Designing a nanobody against the flagellar protein FliS

The target is the flagellar protein FliS from Veillonellaceae: MTGQLQRNRSVSKDTERRKAMNTMYDAVMKMEQLLGVYERLIDDLAGYMKENGIDYTNDDSVHPAIMLYSEAGRIYSRLLRTRKMEDLLRMEGEYNLMNGMVNEMKAGAWANLSGEDVSRKVM

The starting nanobody, numbered sequentially along its chain: EVQLVESGGGLVQTGGSLRLSCTASGSIFGFPYMGWYRQVPGTQYELVAGIALVGEIDYEDSVKGRFTISRDNAKNTLYLQMNSLKPEDTGMYYCAGIRGGRRLTSWGQGTQVTVSS

Here is the predicted structure of the unmutated complex.
């Protein structure tokens, strides 16, 4: 949504206000993009766990998918409270790493990792 | 959809304690992250305390050491123990779960906490 600008202001002030609006708009768009990709990642993990009979109500052990699911939710919570483009760009990097880890786990690359090794990778 | 109901709020004097409860209509173990949020009139919501599915816990700096989040999966209940309460802690407290998909987190109706001087 574009803000309303006062046309009777100086060109320099109008330019500064337009830059501030564009910066805010860019950050909102980036946040919405990241919320979308994390939502899909969370849904994908939930589906994967359902399809593979992974029961997150079981306290005996924590499957890597459960750990990734849990961490994705924690990051999503932090994303909801993030406003600065600099921080959002860091969180985009976090998404890329998380998505890669999900793909590795699904491909069986984590089959022989200990719970400590999984925790170290995810957290 | 899981529904959340908060309870345990009330009026308490400075230095007092309250325990908030958030009871879910279904398993809370399905949320990758749950938390307590508060709104002081005229302010935005802020996370007070959150707990991830695997047990990692986050606290807002102003409540660290005074508040404790916990959960009882058998009772589908999330708790917030609030000790050493201050007037600044006054507000409406909400329990919310983070969900994937196109929607915001599930929220309860809130429970009022009022801390008198």
């Amino acid at each position: 949504m574009t803000g309303q600008l006062q046309r009777n202001r100086s060109v320099s002030k109008d330019t500064e206000r337009r830059k501030a609006m564009n910066t805010m708009y860019d950050a909102v768009m980036k946040m919405e993009q990241l919320l979308g990709v994390y939502e899909r990642l969370i849904d994908d993990l939930a589906g994967y766990m359902k399809e593979n009979g992974i029961d997150y109500t079981n306290d005996d052990s924590v499957h890597p998918a459960i750990m990734l699911y849990s961490e994705a939710g924690r990051i999503y919570s932090r994303l909801l409270r993030t406003r600065k483009m600099e921080d959002l760009l860091r969180m985009e990097g976090e998404y890329n790493l998380m998505n890669g880890m999900v793909n590795e786990m699904k491909a069986g690359a984590w089959a022989n990792l200990s719970g400590e090794d999984v925790s170290r990778k995810v957290m | 959809e899981v529904q959340l109901v908060e309870s345990g709020g009330g009026l308490v004097q400075t230095g007092g304690s309250l325990r908030l409860s958030c009871t879910a209509s279904g398993s809370i173990f399905g949320f990758p992250y749950m938390g307590w949020y508060r709104q002081v009139p005229g302010t935005q919501y802020e996370l007070v305390a959150g707990i991830a599915l695997v047990g990692e816990i986050d606290y807002e700096d102003s409540v660290k050491g005074r508040f404790t989040i916990s959960r009882d999966n058998a009772k589908n209940t999330l708790y917030l123990q609030m000790n050493s309460l201050k007037p600044e802690d006054t507000g409406m407290y909400y329990c919310a779960g983070i969900r994937g998909g196109r929607r915001l987190t599930s929220w309860g109706q809130g429970t009022q906490v009022t801390v008198s001087s």

None of these binders has been made or tested, and every structure and outcome here is computed.

1. What happens when P32->L and Y33->F are made together in the binder's CDR1? Computed binding goes down sharply, and the starting design remains the running best. P32 had rested against target Y69 and G73, and Y33 against target G73, R74 and S77, but the mutant cannot be placed reliably. Leucine adds bulk and phenylalanine drops a hydroxyl, so either mutation could be responsible.

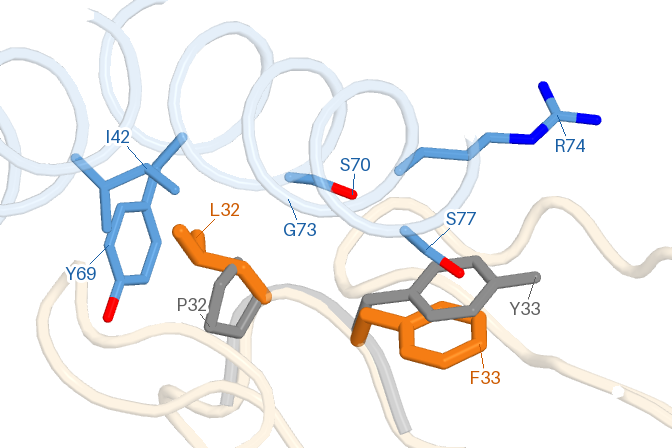
P32->L and Y33->F are overlaid on the earlier pose near Y69, G73, R74 and S77, with old side chains in gray, new ones in orange and target residues in blue. In every panel, a dashed line is a polar contact in that particular model; the discussion ignores those that don't recur across predictions.

2. How does the binder fare with P32->I in CDR1 and R99->W in CDR3? It is predicted to bind far more weakly, and the pair is dropped. Binder P32 lay against target Y69 and G73, whereas R99 had no consistent partner. The mutant has no dependable pose. A branched isoleucine might crowd the target helix, but a large tryptophan might equally disturb CDR3.

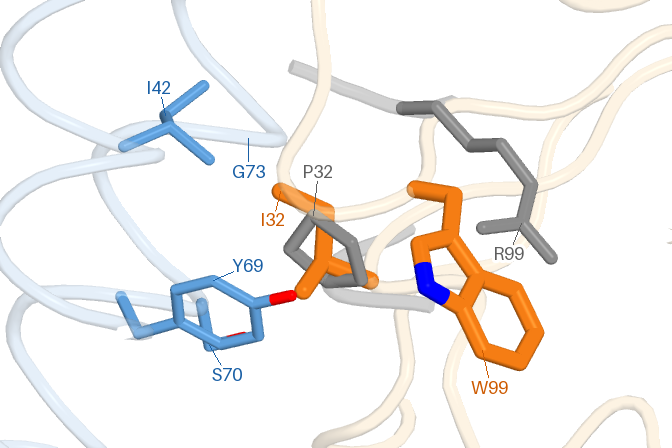
P32->I and R99->W are shown with target I42, Y69, S70 and G73.

3. Can the binder's CDR2 trade an acid for an amide, with D58->Q? This mutation is predicted to destabilize the complex severely and is not kept. D58 formed a salt bridge with target R74, and with glutamine no clear binding arrangement emerges. Glutamine can form hydrogen bonds but is longer and uncharged, which suggests that a short, negative side chain matters opposite this arginine.

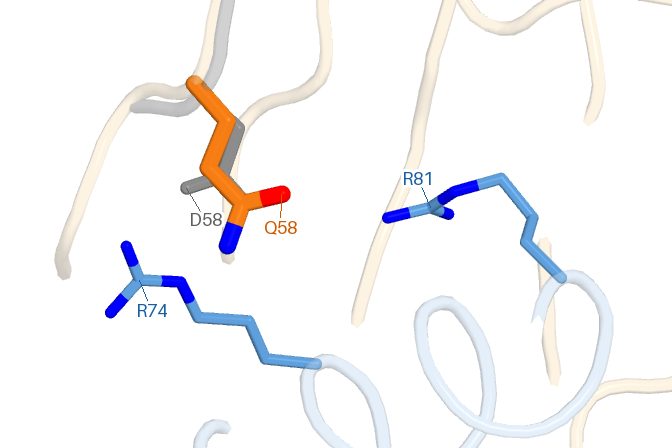
D58->Q is overlaid on the earlier pose beside target R74 and R81.

4. What about combining F29->Y in CDR1 with D58->A in CDR2? The result is a much poorer predicted binder, so the starting design stays. Binder F29 had leaned on target Y56 and T57, and D58 had paired with target R74, but the new pose is too uncertain to read. Losing the charge would fit round 3, although the effect of the tyrosine's added hydroxyl cannot be separated out.

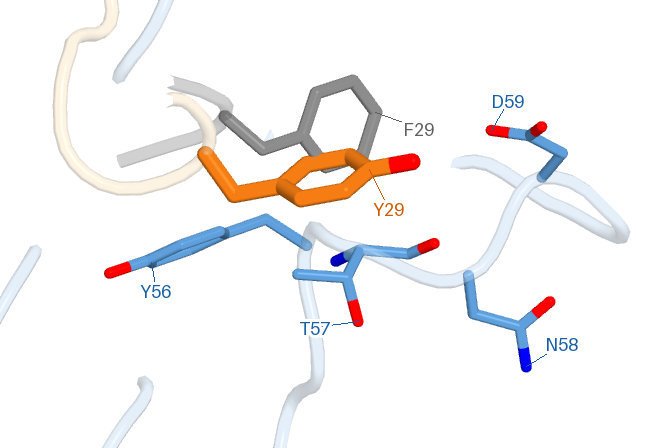
F29->Y is overlaid on the earlier pose near target Y56, T57, N58 and D59.

5. What does adding a side chain in the binder's CDR1 do, with G30->N? The mutant is predicted to bind more tightly and becomes the running best. G30 made a backbone hydrogen bond to target Y69, and N30 makes the same one, so the contacts do not explain the gain. Asparagine tolerates many of the backbone shapes that glycine adopts while being less flexible, and it may steady the loop.

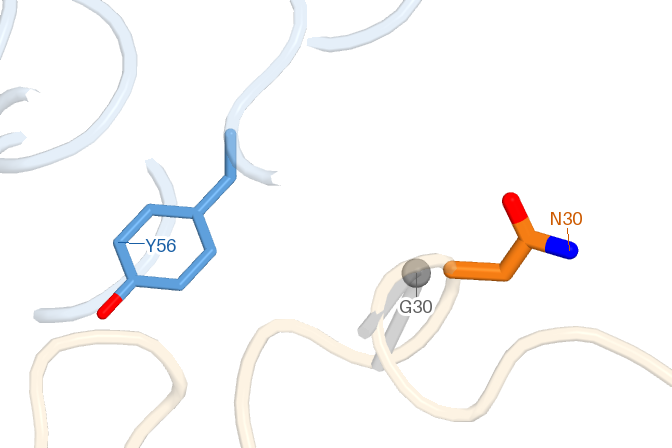
G30->N is shown with target Y56.

6. How does the binder's CDR3 respond to L104->P? Computed binding falls a long way, and the mutation is discarded. L104 had no regular contact with the target at this stage, yet the proline mutant finds no convincing pose. Proline restricts the backbone and removes an amide hydrogen, so it may distort a loop that positions other contact residues.

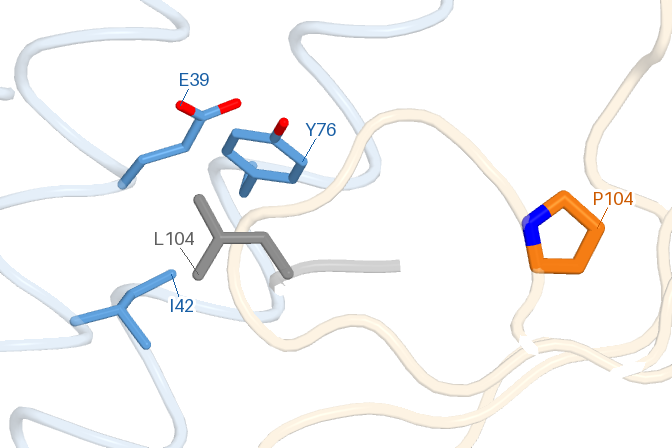
L104->P is overlaid on the earlier pose near target E39, I42 and Y76.

7. Suppose Y33->N in CDR1 is paired with L53->F in CDR2: what follows? The design is far inferior by the score, and neither mutation is carried forward. Binder Y33 covered target G73, R74 and S77. L53 nestled among target Y56, I66, Y69 and S70, with a backbone hydrogen bond to S70. The mutant's placement is unresolved. Asparagine offers less surface than tyrosine and phenylalanine needs more room than leucine, so both are plausible causes.

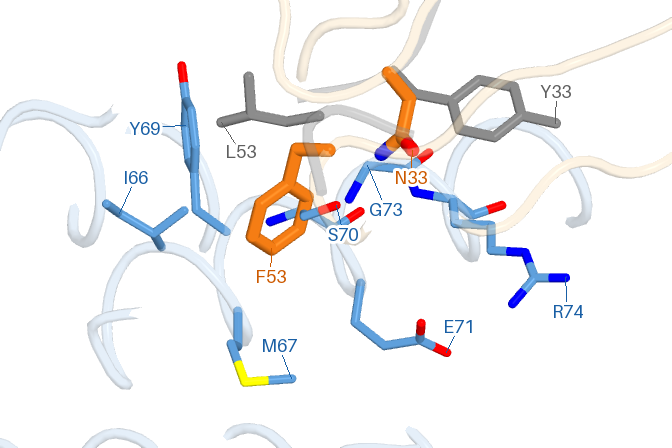
L53->F and Y33->N are overlaid on the earlier pose near target I66, Y69, S70, G73 and R74.

8. What is the effect of L53->Q alone in the binder's CDR2? Predicted binding is much weaker, leaving the running best unchanged. Leucine filled the largely hydrophobic patch formed by target Y56, I66 and Y69 beside S70, and the glutamine mutant has no trustworthy pose. The side chains are of similar size, so the likely trouble is burying a polar amide there.

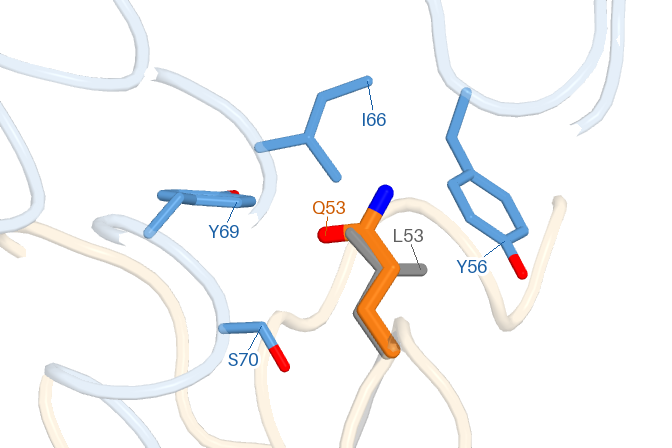
L53->Q is overlaid on the earlier pose among target Y56, I66, Y69 and S70.

9. Where do F29->L in CDR1 and E56->T in CDR2 take the design? Together they are predicted to stabilize the complex, and both enter the running best. Binder L29 still packs against target Y56, as the phenylalanine did. Binder E56 had a salt bridge to target R74 and touched M123, while T56 simply packs against R74. Elsewhere, binder V54 picks up target M67 and L104 picks up target Y76. The smaller side chains may let the binder seat more closely, though neither can be credited alone. Unlike the salt bridge from D58, the one from E56 appears dispensable.

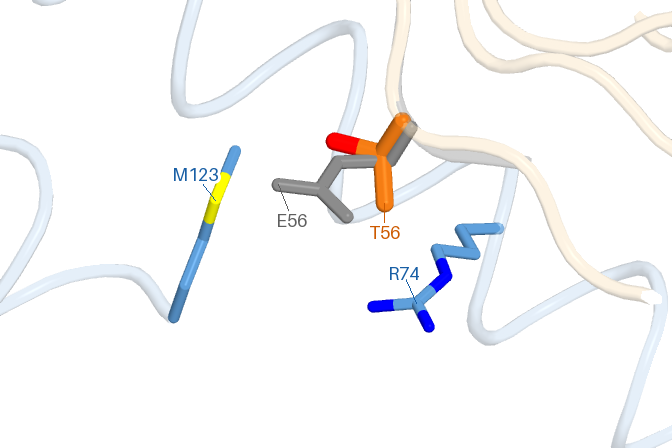
E56->T is shown with target R74 and M123.

10. What if that CDR1 position shrinks further, with L29->S? Computed binding goes down, so leucine stays. Binder L29 packed against target Y56, whereas serine only grazes Y56 and T57. Binder N30 now meets target Y56, but L53 loses its contact with target I66. A small polar side chain probably cannot cover the tyrosine ring as leucine or phenylalanine does.

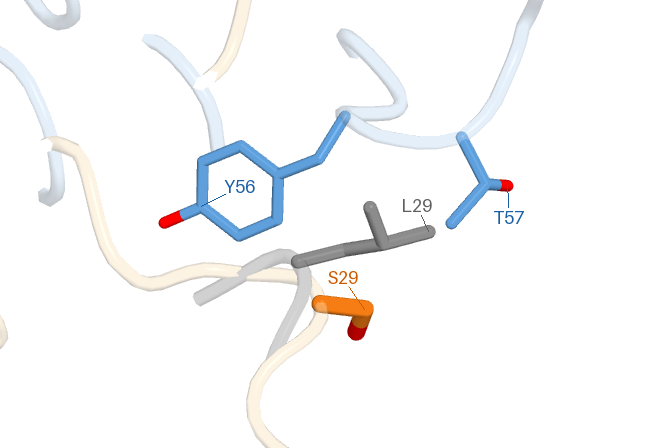
L29->S is shown with target Y56 and T57.

11. How do A52->K in CDR2 and G100->L in CDR3 affect the complex? They are predicted to destabilize it greatly and are set aside. Binder A52 only brushed target S70, and G100 only brushed target I42 and D43. With the larger residues, no pose can be assigned with confidence. Light contact need not mean spare room: either side chain might clash, and lysine also brings a charge.

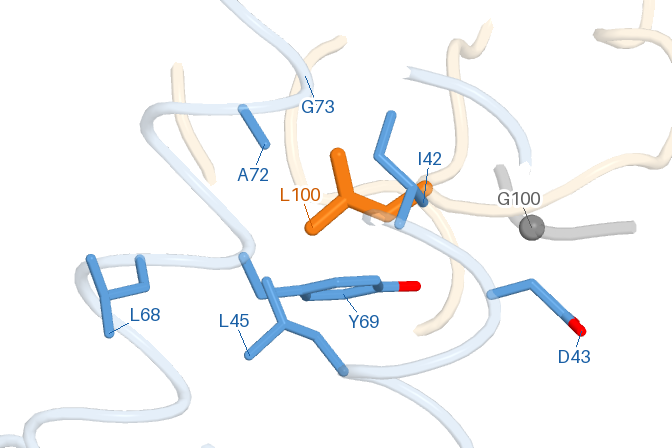
G100->L is overlaid on the earlier pose near target I42, D43, Y69 and A72.

12. What does an acid do in the binder's CDR2, with L53->E? It makes a far poorer predicted binder, and L53 is retained. Leucine's packing against target Y56, I66, Y69 and S70, along with its backbone bond to S70, gives way to an undetermined pose. This agrees with round 8, since a carboxylate should be costly to bury in a patch that already disfavors an amide.

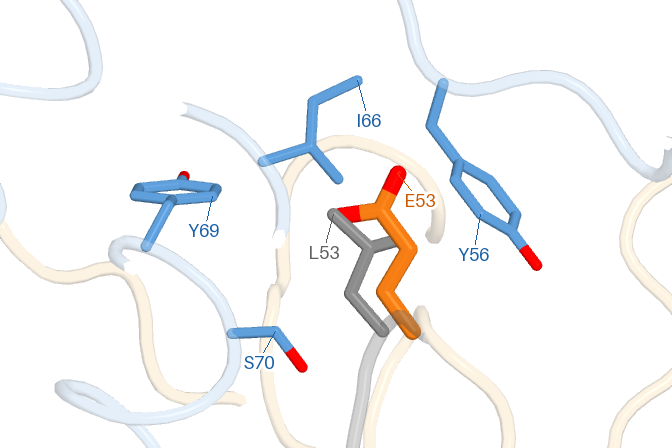
L53->E is overlaid on the earlier pose among target Y56, I66, Y69 and S70.

13. Does an aromatic ring in the binder's CDR3, through L104->F, make a difference? Computed binding is about the same, so the running best keeps leucine. Both residues pack against target Y76, and the ring brings no new partner. Taken with round 6, this suggests that the position accepts hydrophobic side chains of different shapes, provided the backbone is undisturbed.

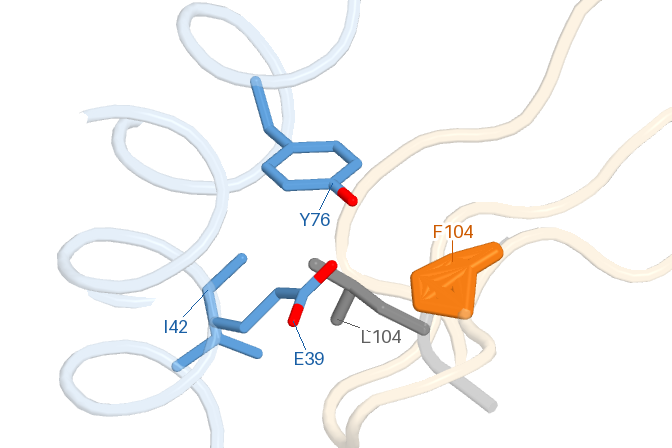
L104->F is shown with target E39, I42 and Y76.

14. What comes of P32->A in the binder's CDR1? This design is superior by the score and takes over as the running best. Proline touched target Y69 and G73, while alanine keeps only Y69. In exchange, binder I98 packs against target S77 and the backbone of G100 forms a hydrogen bond to target Y69. Less bulk or a freer backbone may allow CDR3 to settle against the helix. A preference for small residues would also fit rounds 1 and 2, though each included a second mutation.

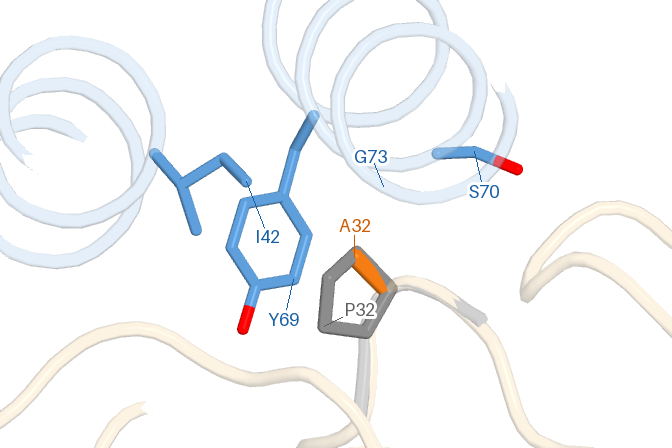
P32->A is shown with target I42, Y69, S70 and G73.

15. Next door in the binder's CDR1, how does Y33->K do? It is predicted to bind much more weakly and is rejected. The tyrosine lay across target G73, R74 and S77, and the lysine mutant lacks a well-defined pose. A glycine leaves a flat spot on a helix that suits a ring. Lysine probably covers it poorly, and would put a positive charge near R74.

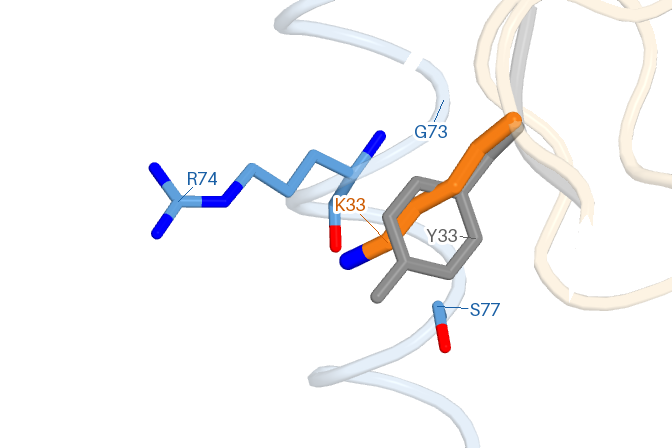
Y33->K is overlaid on the earlier pose beside target G73, R74 and S77.

16. What does trimming the binder's CDR2 with V54->A achieve? Predicted binding is essentially unchanged, and valine stays in the running best. V54 packed against target I66, M67 and S70. Alanine gives up that packing but preserves the backbone hydrogen bond to S70, and binder A52 now packs against S70. The backbone may matter more than the side chain here, or the new contact may offset the loss.

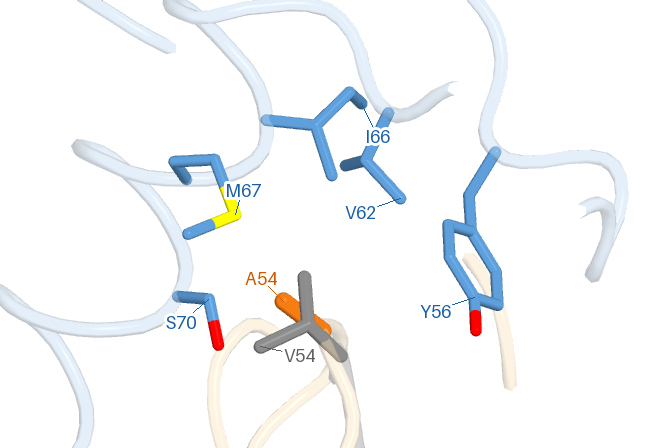
V54->A is shown with target V62, I66, M67 and S70.

17. What happens with a positive charge in the binder's CDR3, from G101->R? The mutant is about level by the score and is not adopted. Glycine and arginine both form a backbone hydrogen bond to target D43. An arginine could in principle pair with that acid, but no salt bridge appears, so the long side chain seems to be merely tolerated.

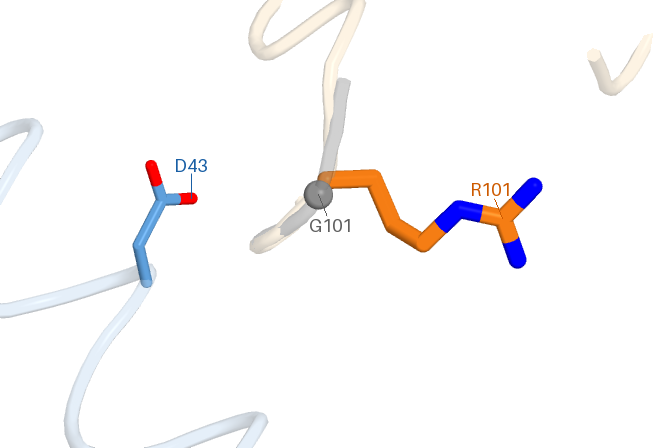
G101->R is shown with target D43.

The best design overall is the one from round 14, which carries F29->L, G30->N, P32->A and E56->T. It is a far better predicted binder than the start, and its interface is modelled with confidence.

Its sequence is: EVQLVESGGGLVQTGGSLRLSCTASGSILNFAYMGWYRQVPGTQYELVAGIALVGTIDYEDSVKGRFTISRDNAKNTLYLQMNSLKPEDTGMYYCAGIRGGRRLTSWGQGTQVTVSS

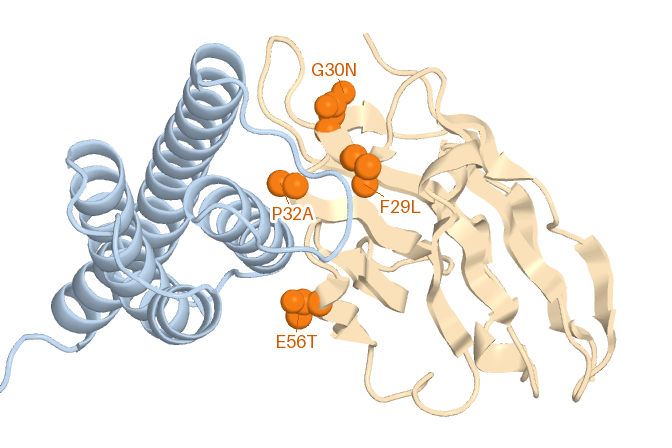
The whole final complex has the target in pale blue and the binder in pale orange, with side chains that differ from the start as orange spheres.

The predictions favor a binder that covers the target helix from I66 to R81, with particular care at three positions. Binder L53 suits the hydrophobic patch of target Y56, I66 and Y69. Binder Y33 supplies a ring over target G73, R74 and S77, and binder D58 supplies a negative charge opposite target R74.

Around these, the predictions favor a hydrophobic residue such as leucine at binder position 29 against target Y56, asparagine at 30 and a small alanine at 32. Threonine serves at binder position 56, although it was only tried together with L29. Leucine or phenylalanine at binder position 104 covers target Y76. Backbone hydrogen bonds run from binder N30 and G100 to target Y69, from L53 and V54 to target S70, and from G101 to target D43, and positions 54 and 101 each tolerate a different side chain. Binder Y37 and I98 at target S77, and L47 at target R81, also contribute contacts but were never varied.

On the binder, the predictions argue against polar or charged residues at 53, lysine at 33, loss of the acid at 58, serine at 29 and proline at 104. Extra bulk at 32, 52 or 100 is also suspect, though that evidence comes only from paired mutations.